The target is a phage tail assembly protein from Bacillota.

Target sequence: MPDADTTEVKHEVQIINPNNILHLSKPLRNGNEELIFDWDKITGYNLIACERAAKKKDPSIMVPSLSQSYQAMVAGLAANVRYDDICGMGARDFSAACLMAQNFLLGNAET

Starting antibody Fv, with heavy (H:) and light (L:) chains each numbered sequentially: VH: QVQLVQSGAEVKKPGASVKVSCKASGYTFTGYLIHWVRQAPGQGLEWIGKIVTDNGYTHFNQKFEDRATLTVDRSTSTVYMELSSLRSEDTAVYYCAKSYKSGFTYWGQGTTVTVSS VL: DIQMTQSPSSLSASVGDRVTITCRTSGNVYGRIAWYQQKPGKAPKLLIYNANSLADAVPSRFSGSGSGTDYTLTISSLQPEDFATYYCQHKLNNLVTFGGGTKVEIK

Folding the sequences together gives this model.
Amino acid sequence: MPDADTTEVKHEVQIINPNNILHLSKPLRNGNEELIFDWDKITGYNLIACERAAKKKDPSIMVPSLSQSYQAMVAGLAANVRYDDICGMGARDFSAACLMAQNFLLGNAET
Amino acid sequence: QVQLVQSGAEVKKPGASVKVSCKASGYTFTGYLIHWVRQAPGQGLEWIGKIVTDNGYTHFNQKFEDRATLTVDRSTSTVYMELSSLRSEDTAVYYCAKSYKSGFTYWGQGTTVTVSS
Amino acid sequence: DIQMTQSPSSLSASVGDRVTITCRTSGNVYGRIAWYQQKPGKAPKLLIYNANSLADAVPSRFSGSGSGTDYTLTISSLQPEDFATYYCQHKLNNLVTFGGGTKVEIK
């Protein structure tokens, strides 16, 4: 733990993670090791459909853009990955995917 | 220590099938990807396909889709690659490799398959 | 499918030379590029992953760079043990593709 992070400064080269790719810590069930989000393909019709689906599963949703269920549906659509496969990811990967969708929905990401 | 140990060399006639094993040790076997790559004499590396050891899901290079089969025996931590309808062009060294992050970090020693009349 | 063009296919160099090998892709691979070294009769060895991250126990003279569709492996000062064939690789969207290889020979 302390040895790796403190001693490798010279070869610390960052991969820039754009707002449209998530590197997974564990592969999806189909072997994919990353999610690639095509946010530009998402339409208002897509968001409305995701809202209906999310509310069907959880009628208590009041603010869809802050719901992880809704965020996971939008993330899944953008990455062409089934909702159940998004939900089946490890908790950190799932939370990261949801956060990226939230940033897209709320306009927080910069290009 | 992660190790991948492959079965021994094979000599086959055209039209036959070959089944190569890849036994994994030194880590938890489930939840990982095993890839198969071959290399014909004097040629480059060619990806054949992959298997998810957890559930047996497979995906192949289109070139091999009709002839290649990947299976897993979780009780022995072993993956098998079978290639049917062999041709002389299938003469190659066949490798298994474990995917980790964005690279194939661990490779088997290779299995030479020779297809000749 | 993403096609890969690796160049040059071979090169001759002397110990101490700086060597540059290029891999170009037909579409953006988002830095999902790995580089391998292979010596005759041996399995490939991972050098670089995620375009520019050095694999464990790989000498610091090896480095990777690039983005989008253009990626480069550099050996800053070639050593006798570096005469080998080098391959780039991407894996994206459930597919894996290797470049054609670059044979580095002694001049």
């Amino acid at each position: 733990m302390p040895d790796a992070d403190t001693t490798e400064v010279k070869h610390e080269v960052q991969i820039i993670n754009p707002n449209n790719i998530l590197h997974l810590s564990k592969p999806l069930r189909n072997g994919n090791e990353e999610l690639i989000f095509d946010w530009d393909k998402i339409t208002g019709y897509n968001l409305i459909a995701c809202e209906r689906a999310a509310k069907k599963k959880d009628p208590s949703i009041m603010v869809p853009s802050l719901s992880q269920s809704y965020q996971a549906m939008v993330a899944g659509l953008a990455a062409n990955v089934r909702y159940d496969d998004i939900c089946g990811m490890g908790a950190r990967d799932f939370s990261a995917a949801c956060l990226m969708a939230q940033n897209f929905l709320l306009g927080n990401a910069e290009t | 220590q992660v190790q991948l140990v492959q079965s021994g060399a094979e000599v086959k006639k055209p039209g036959a099938s070959v089944k190569v094993s890849c036994k994994a040790s030194g880590y938890t076997f489930t939840g990982y990807l095993i890839h198969w790559v071959r290399q014909a004499p004097g040629q480059g590396l060619e990806w054949i396909g992959k298997i998810v050891t957890d559930n047996g899901y497979t995906h192949f290079n289109q070139k091999f889709e009709d002839r290649a089969t990947l299976t897993v025996d979780r009780s022995t931590s072993t993956v098998y690659m079978e290639l049917s309808s062999l041709r002389s062009e299938d003469t190659a060294v066949y490798y298994c490799a474990k995917s980790y992050k964005s690279g194939f970090t661990y490779w088997g020693q290779g299995t030479t398959v020779t297809v000749s009349s | 499918d993403i096609q890969m063009t690796q160049s040059p296919s071979s090169l001759s160099a002397s110990v101490g030379d700086r060597v540059t090998i290029t891999c170009r892709t037909s579409g953006n691979v988002y830095g999902r590029i790995a580089w391998y070294q292979q010596k005759p009769g041996k399995a490939p060895k991972l050098l670089i992953y995620n375009a520019n991250s050095l694999a464990d126990a790989v000498p610091s003279r090896f480095s990777g760079s690039g983005s989008g569709t253009d990626y480069t492996l550099t050996i800053s000062s070639l050593q006798p043990e570096d005469f080998a064939t080098y391959y780039c690789q991407h894996k994206l969207n459930n597919l894996v593709t290797f470049g054609g290889g670059t044979k580095v020979e002694i001049k």

All structures and outcomes here are predicted rather than measured, and real binding may differ.

The first variant makes the change H:K50S in CDR-H2, where the lysine lies against target G31 and hydrogen-bonds to its backbone. With this change, the antibody is predicted to bind more strongly, and the variant becomes the template for further changes. The serine makes no lasting contact and the antibody docks differently, so removing the long, charged side chain may permit a better fit.

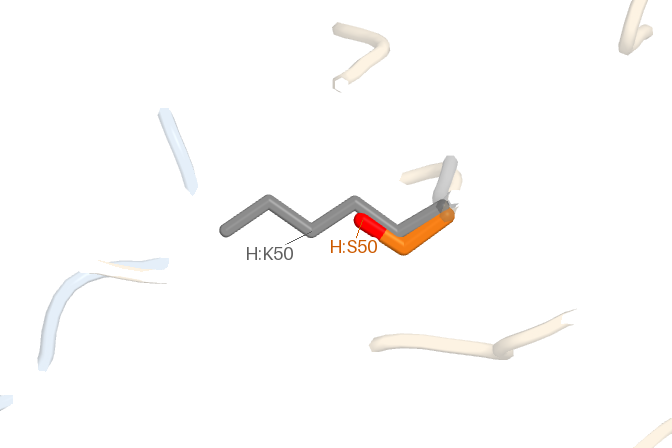
H:K50S, with the old binder laid onto the new pose, the old side chain gray and the new one orange; target residues, blue elsewhere, are too distant to appear. In every panel, a dashed line is a polar contact in that particular model; a bond that most other predictions lack is treated as absent in the text.

Next come H:L33V in CDR-H1 and L:N93L in CDR-L3. In the template, H:L33 grazes target N30, while L:N93 rests on A79 and hydrogen-bonds to the backbone of I36 and A79. The pair is computed to be favorable for binding and is kept. In a shifted pose, H:V33 meets target P27 and G31, and L:L93 lies along N32, E34 and I36, with a backbone hydrogen bond to E34. Target E33 gains H:S99 and L:R32 as partners. Both nonpolar packing and these polar contacts may contribute.

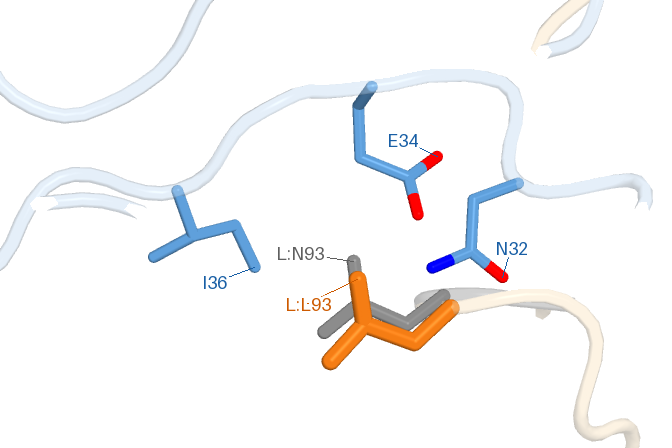
L:N93L near target N32, E34 and I36, with the old binder laid onto the new pose.

H:S99N replaces the CDR-H3 serine that hydrogen-bonds to target E33. It is expected to lower affinity sharply, so the serine stays. Asparagine still bonds to E33, but the pose moves and the salt bridge from L:R32 to E33 is lost. The larger side chain probably crowds the groups around this glutamate.

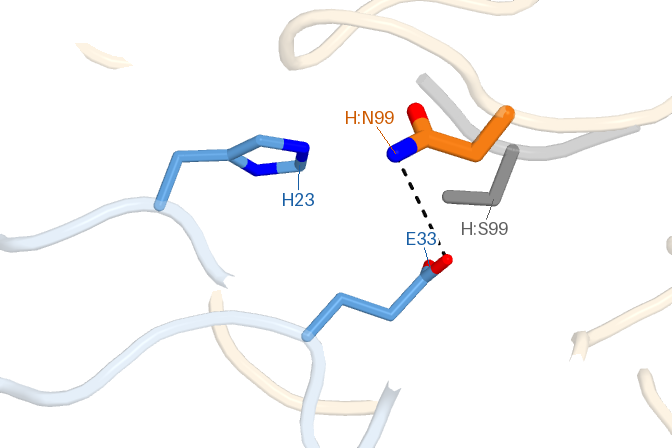
H:S99N near target H23 and E33, with the old binder laid onto the new pose.

L:Y30W in CDR-L1 is paired with L:L92F in CDR-L3. The tyrosine covers target I21 and I36, and the leucine touches E34 and I36. Judged against the template, the pair confers diminished predicted binding and is dropped. L:W30 retains only I21, L:F92 retains only I36, and L:R32 again loses its bridge to E33. Bulkier rings seem to displace the light chain along the target's strands.

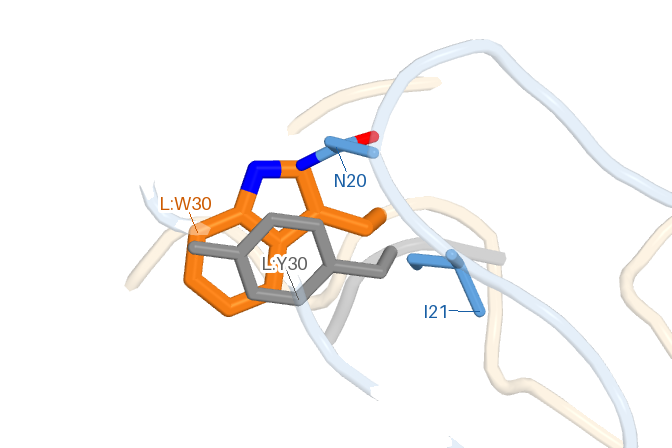
L:Y30W near target N20 and I21, with the old binder laid onto the new pose.

H:S50K and H:V52L both alter CDR-H2, where the serine has no stable partner and the valine brushes target R29, N30 and G31. In the modelled complex, this variant binds less favorably than the template and is set aside. H:L52 packs against P27, R29 and G31, and H:K50 regains its bond to G31, but the pose shifts and H:H59 loses N30. The lysine is the likelier cause, since removing it alone helps in the first variant.

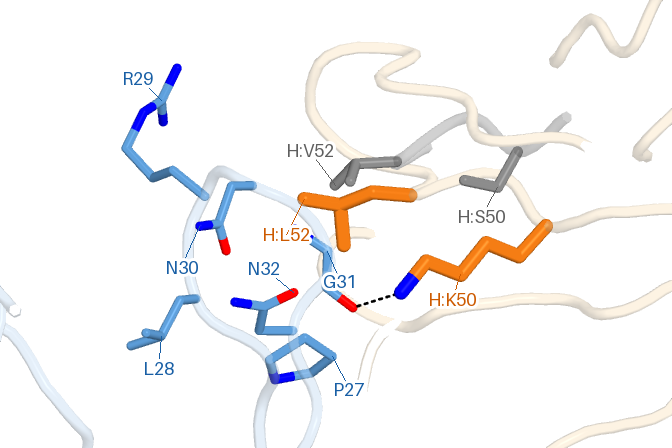
H:V52L and H:S50K beside the target loop from P27 to N32.

L:Y30E, L:L92E and L:N94H replace residues that touch target I21 and I36, E34 and I36, and G31, respectively. With these changes, predicted affinity falls steeply, and the template stands. No reliable pose emerges, so the new contacts are unknown. Glutamates are plausibly poor neighbors for isoleucines and the acidic E34.

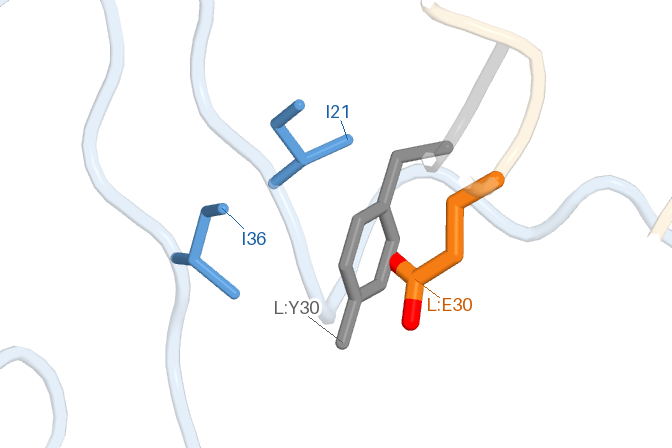
L:Y30E near target I21 and I36, with the variant laid onto the template's pose.

The next variant combines H:V52L and H:Y57G in CDR-H2 with H:K101F in CDR-H3. The valine skims target R29 through G31, the tyrosine rests on N30, and the lysine scarcely reaches E33. Changed in this way, the antibody is predicted to bind more strongly, and this becomes the template. H:F101 lies across target H23, L24 and S25, H:L52 meets P27 and R29, and H:G57 has no steady contact. L:R32 also gains hydrogen bonds to H23 and the E33 backbone. The added packing probably outweighs the lost tyrosine contact, though no single change can be credited.

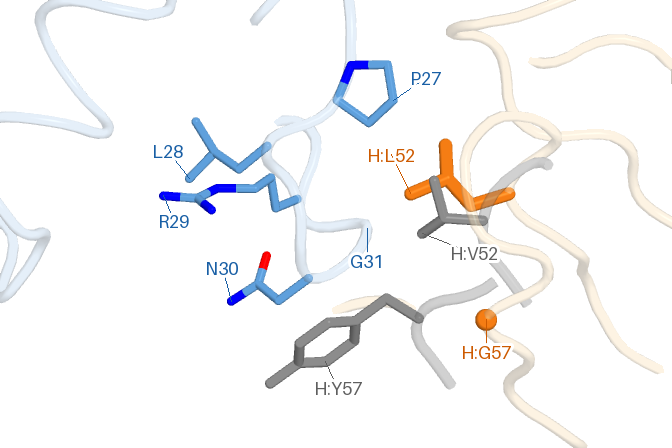
H:V52L and H:Y57G beside the target loop from P27 to G31.

H:G31D in CDR-H1 comes with H:F101G and L:L93N. The glycine grazes target K26 and P27, the phenylalanine covers H23 through S25, and the leucine's backbone bonds to E34. The combination is computed to be highly unfavorable for binding and is discarded. The complex cannot be modelled with confidence, but glycine has no side chain to replace the ring's packing, which may explain part of the loss.

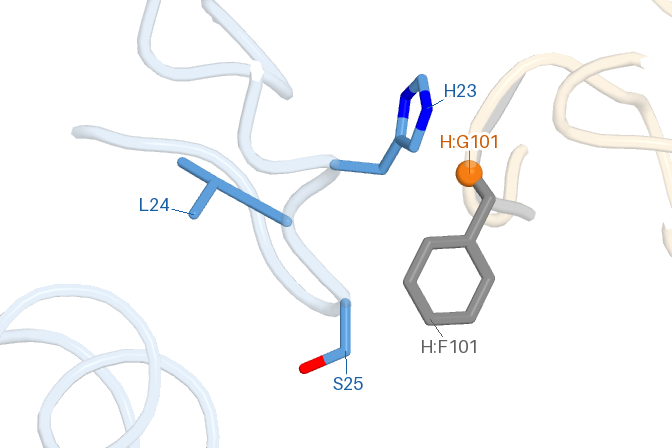
H:F101G near target H23, L24 and S25, with the variant laid onto the template's pose.

H:Y32M and H:V33Y alter the CDR-H1 contacts with target K26 and P27, while L:Y30L alters the contact with I21 and I36. Together they are expected to lower affinity greatly, and none is kept. L:L30 retains both isoleucines, but H:M32 only brushes S25, and H:Y33 moves to G31 and E33. H:L52 and H:N55 both lose R29, suggesting that the heavy chain is pushed out of register with the target loop.

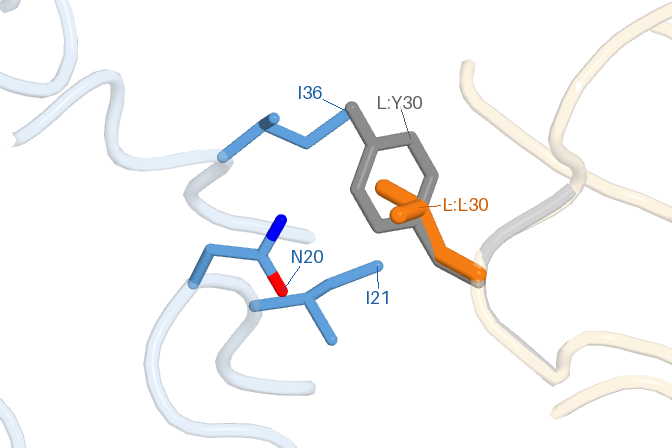
L:Y30L near target N20, I21 and I36, with the old binder laid onto the new pose.

L:Y30D and L:R32H both lie in CDR-L1. The tyrosine sits on target I21 and I36, while the arginine forms a salt bridge with E34 and hydrogen bonds to H23 and the E33 backbone. Against the template, the pair confers much weaker predicted binding and is rejected. No dependable pose is found. Adding an acid and removing a positive charge probably suits this glutamate-bearing surface badly.

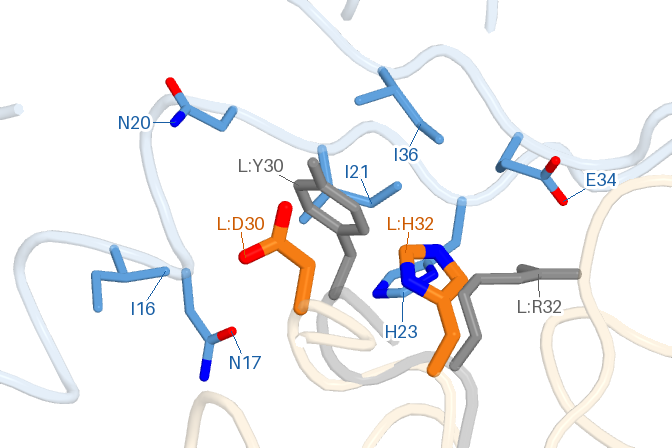
L:R32H and L:Y30D near target I21, H23, E34 and I36, with the variant laid onto the template's pose.

H:G31V and H:S99Y are joined by L:N50Q in CDR-L2. The glycine lightly touches target K26 and P27, the serine bonds to E33, and the asparagine bonds to H23. As modelled, this variant binds far less favorably than the template, which is retained. Its pose is uncertain, but tyrosine may crowd E33, as asparagine appears to do at the same position.

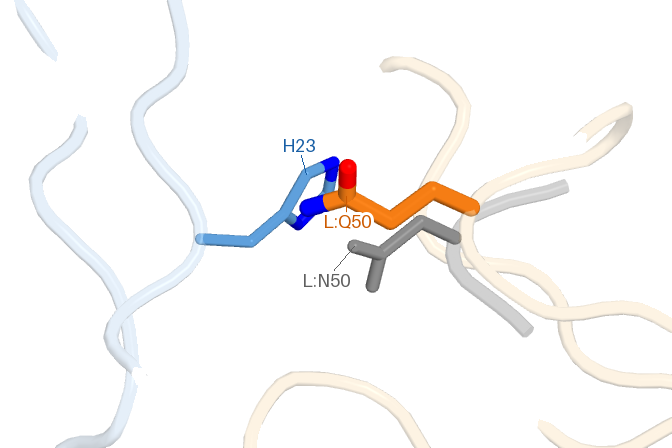
L:N50Q near target H23, with the variant laid onto the template's pose.

H:H59T, H:S99T and L:L93F replace a CDR-H2 histidine that grazes target N30, the serine bonded to E33, and the leucine whose backbone bonds to E34. With these changes, affinity is expected to decrease greatly, so the template stays. There is no trustworthy pose to explain why. Threonine keeps a hydroxyl, but its branch, or the phenylalanine ring, may fit poorly.

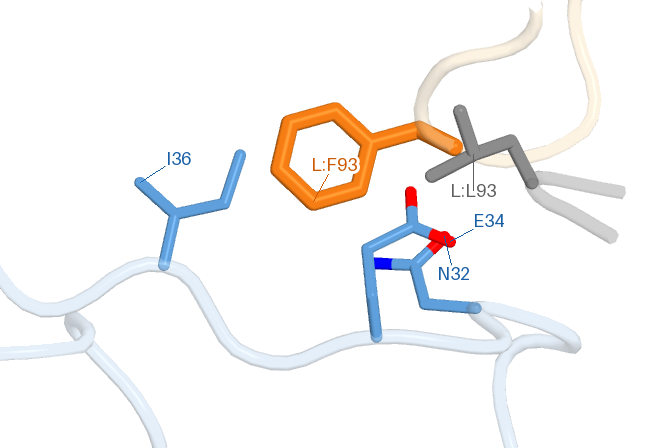
L:L93F with target N32, E34 and I36.

H:F101K and L:L93N restore starting residues, alongside L:L92F. The phenylalanine being replaced spans target H23 through S25, and both leucines contact E34. The set is predicted to be very unfavorable for binding and is not adopted. The docking is unresolved, though the result fits the idea that H:F101, L:L93 or both help to hold the pose.

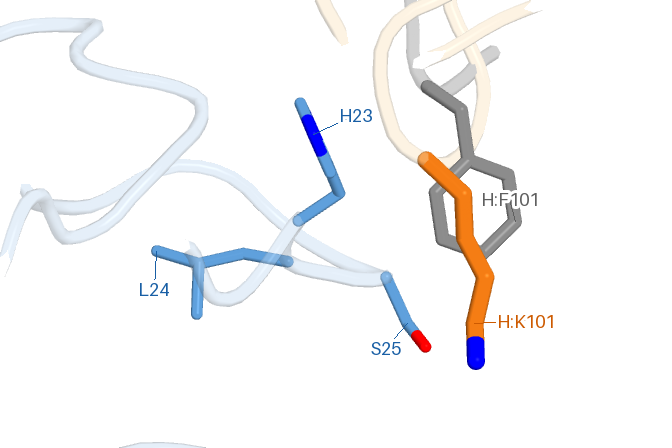
H:F101K with target H23, L24 and S25.

Another variant carries H:F101L, L:Y30E and L:L93N, at positions touching target H23 through S25, I21 and I36, and E34, respectively. These changes are expected to reduce affinity severely and are left behind. No pose is convincing. Leucine preserves nonpolar character, but its effect cannot be separated from that of the asparagine or of a charge beside the isoleucines.

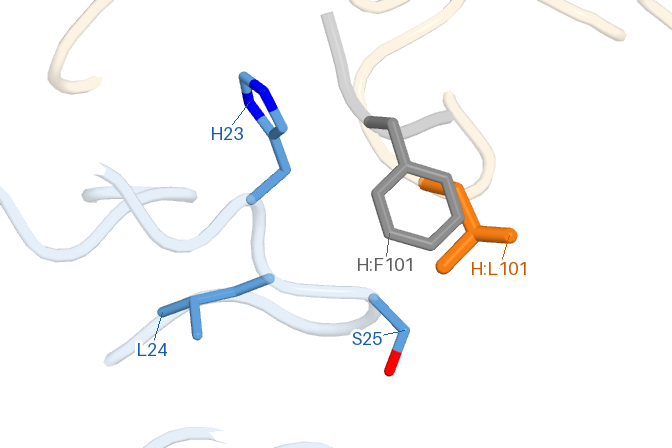
H:F101L near target H23, L24 and S25, with the variant laid onto the template's pose.

H:G31D and L:L93N now appear with H:F101 intact. The glycine skims target K26 and P27, and the leucine's backbone bonds to E34. Relative to the template, the pair confers diminished predicted binding and is dropped. H:D31 forms a salt bridge with K26, and L:N93 keeps the backbone bond and adds a hydrogen bond to N32. However, the pose shifts, H:Y32 loses K26, and H:F101 loses L24 and S25. The new polar bonds apparently do not repay the lost packing. The loss is milder than with H:F101G included, which supports a role for the ring.

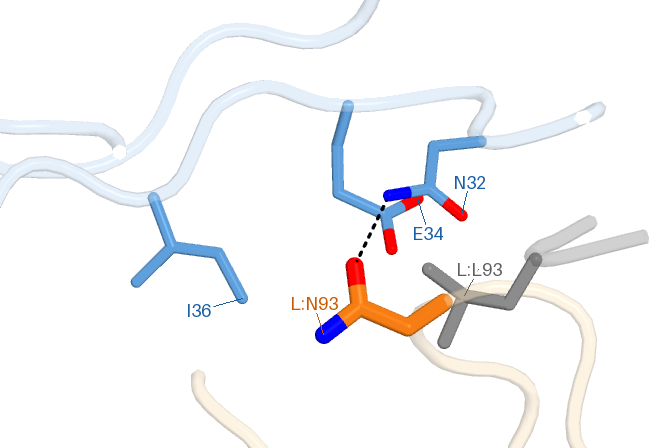
L:L93N with target N32, E34 and I36.

H:Y32S, L:Y30A and L:L92D replace side chains resting on target K26, on I21 and I36, and on E34, respectively. In the computed complex, the variant binds much less favorably, and the template is unchanged. Its placement is unreliable. Trimming both rings probably removes useful packing, and the aspartate may repel E34.

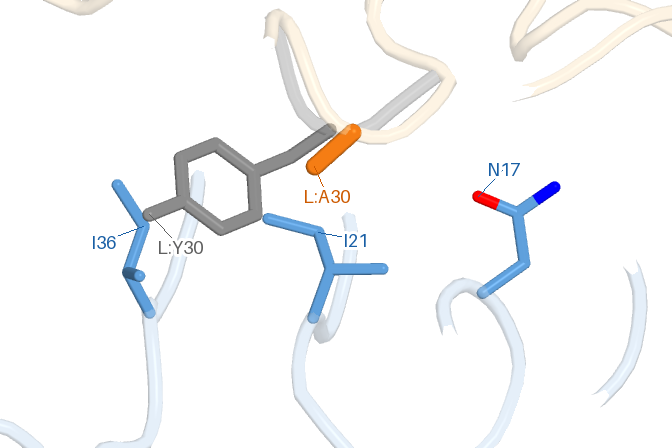
L:Y30A near target N17, I21 and I36, with the variant laid onto the template's pose.

H:N55L in CDR-H2 is paired with L:R32S. The asparagine bonds to the backbone of target R29, and the arginine engages H23, E33 and E34. With both replaced, predicted affinity drops sharply, and neither change is kept. H:L55 only grazes R29, and L:S32 hardly reaches I21 and H23. Because the pose holds, the lost hydrogen bonds and salt bridge are the likely cause.

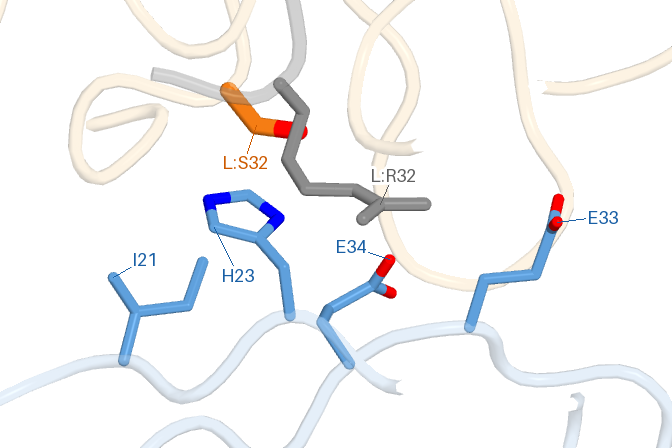
L:R32S with target I21, H23, E33 and E34.

The best design overall carries H:L33V, H:K50S, H:V52L, H:Y57G, H:K101F and L:N93L. It is predicted to bind far better than the starting antibody, with moderate confidence in the modelled interface.

Final sequence: VH: QVQLVQSGAEVKKPGASVKVSCKASGYTFTGYVIHWVRQAPGQGLEWIGSILTDNGGTHFNQKFEDRATLTVDRSTSTVYMELSSLRSEDTAVYYCAKSYFSGFTYWGQGTTVTVSS VL: DIQMTQSPSSLSASVGDRVTITCRTSGNVYGRIAWYQQKPGKAPKLLIYNANSLADAVPSRFSGSGSGTDYTLTISSLQPEDFATYYCQHKLLNLVTFGGGTKVEIK

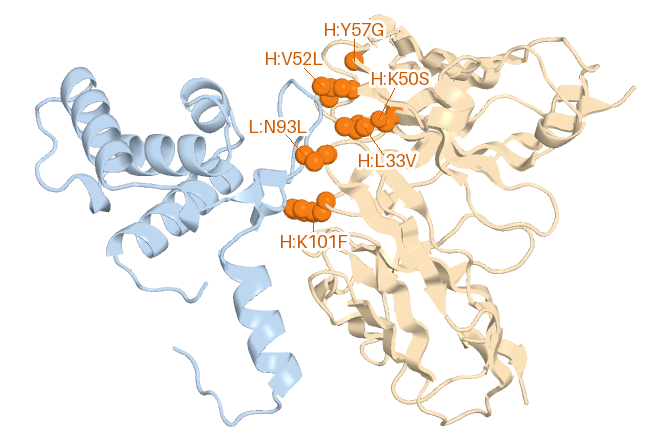
The whole final complex, with the target pale blue, the binder pale orange and side chains that differ from the start shown as orange spheres.

The predictions favor a binder that surrounds the target loop from L24 to E33 and reaches the adjoining strands. At the acidic center, they favor positive charge and a small hydrogen-bond donor: L:R32 pairs with target E34, while L:K91 and H:S99 engage E33. Asparagines add hydrogen bonds, with H:N55 meeting the R29 backbone, L:N50 meeting H23, and L:N94 meeting the N30 backbone and N32.

Around this center, they favor aromatic rings at H:F101 over target H23 through S25, at H:Y32 against K26, and at L:Y30 over I21 and I36. Aliphatic side chains suit H:V33 and H:L52 beside P27, and L:L92 and L:L93 beside E34. Most of these preferences are inferred from changes made in groups.

The predictions argue against lysine in place of H:S50, larger residues in place of H:S99, and acids or extra bulk in place of L:Y30 and L:L92. They also disfavor gaining a polar bond at the cost of packing elsewhere along the loop.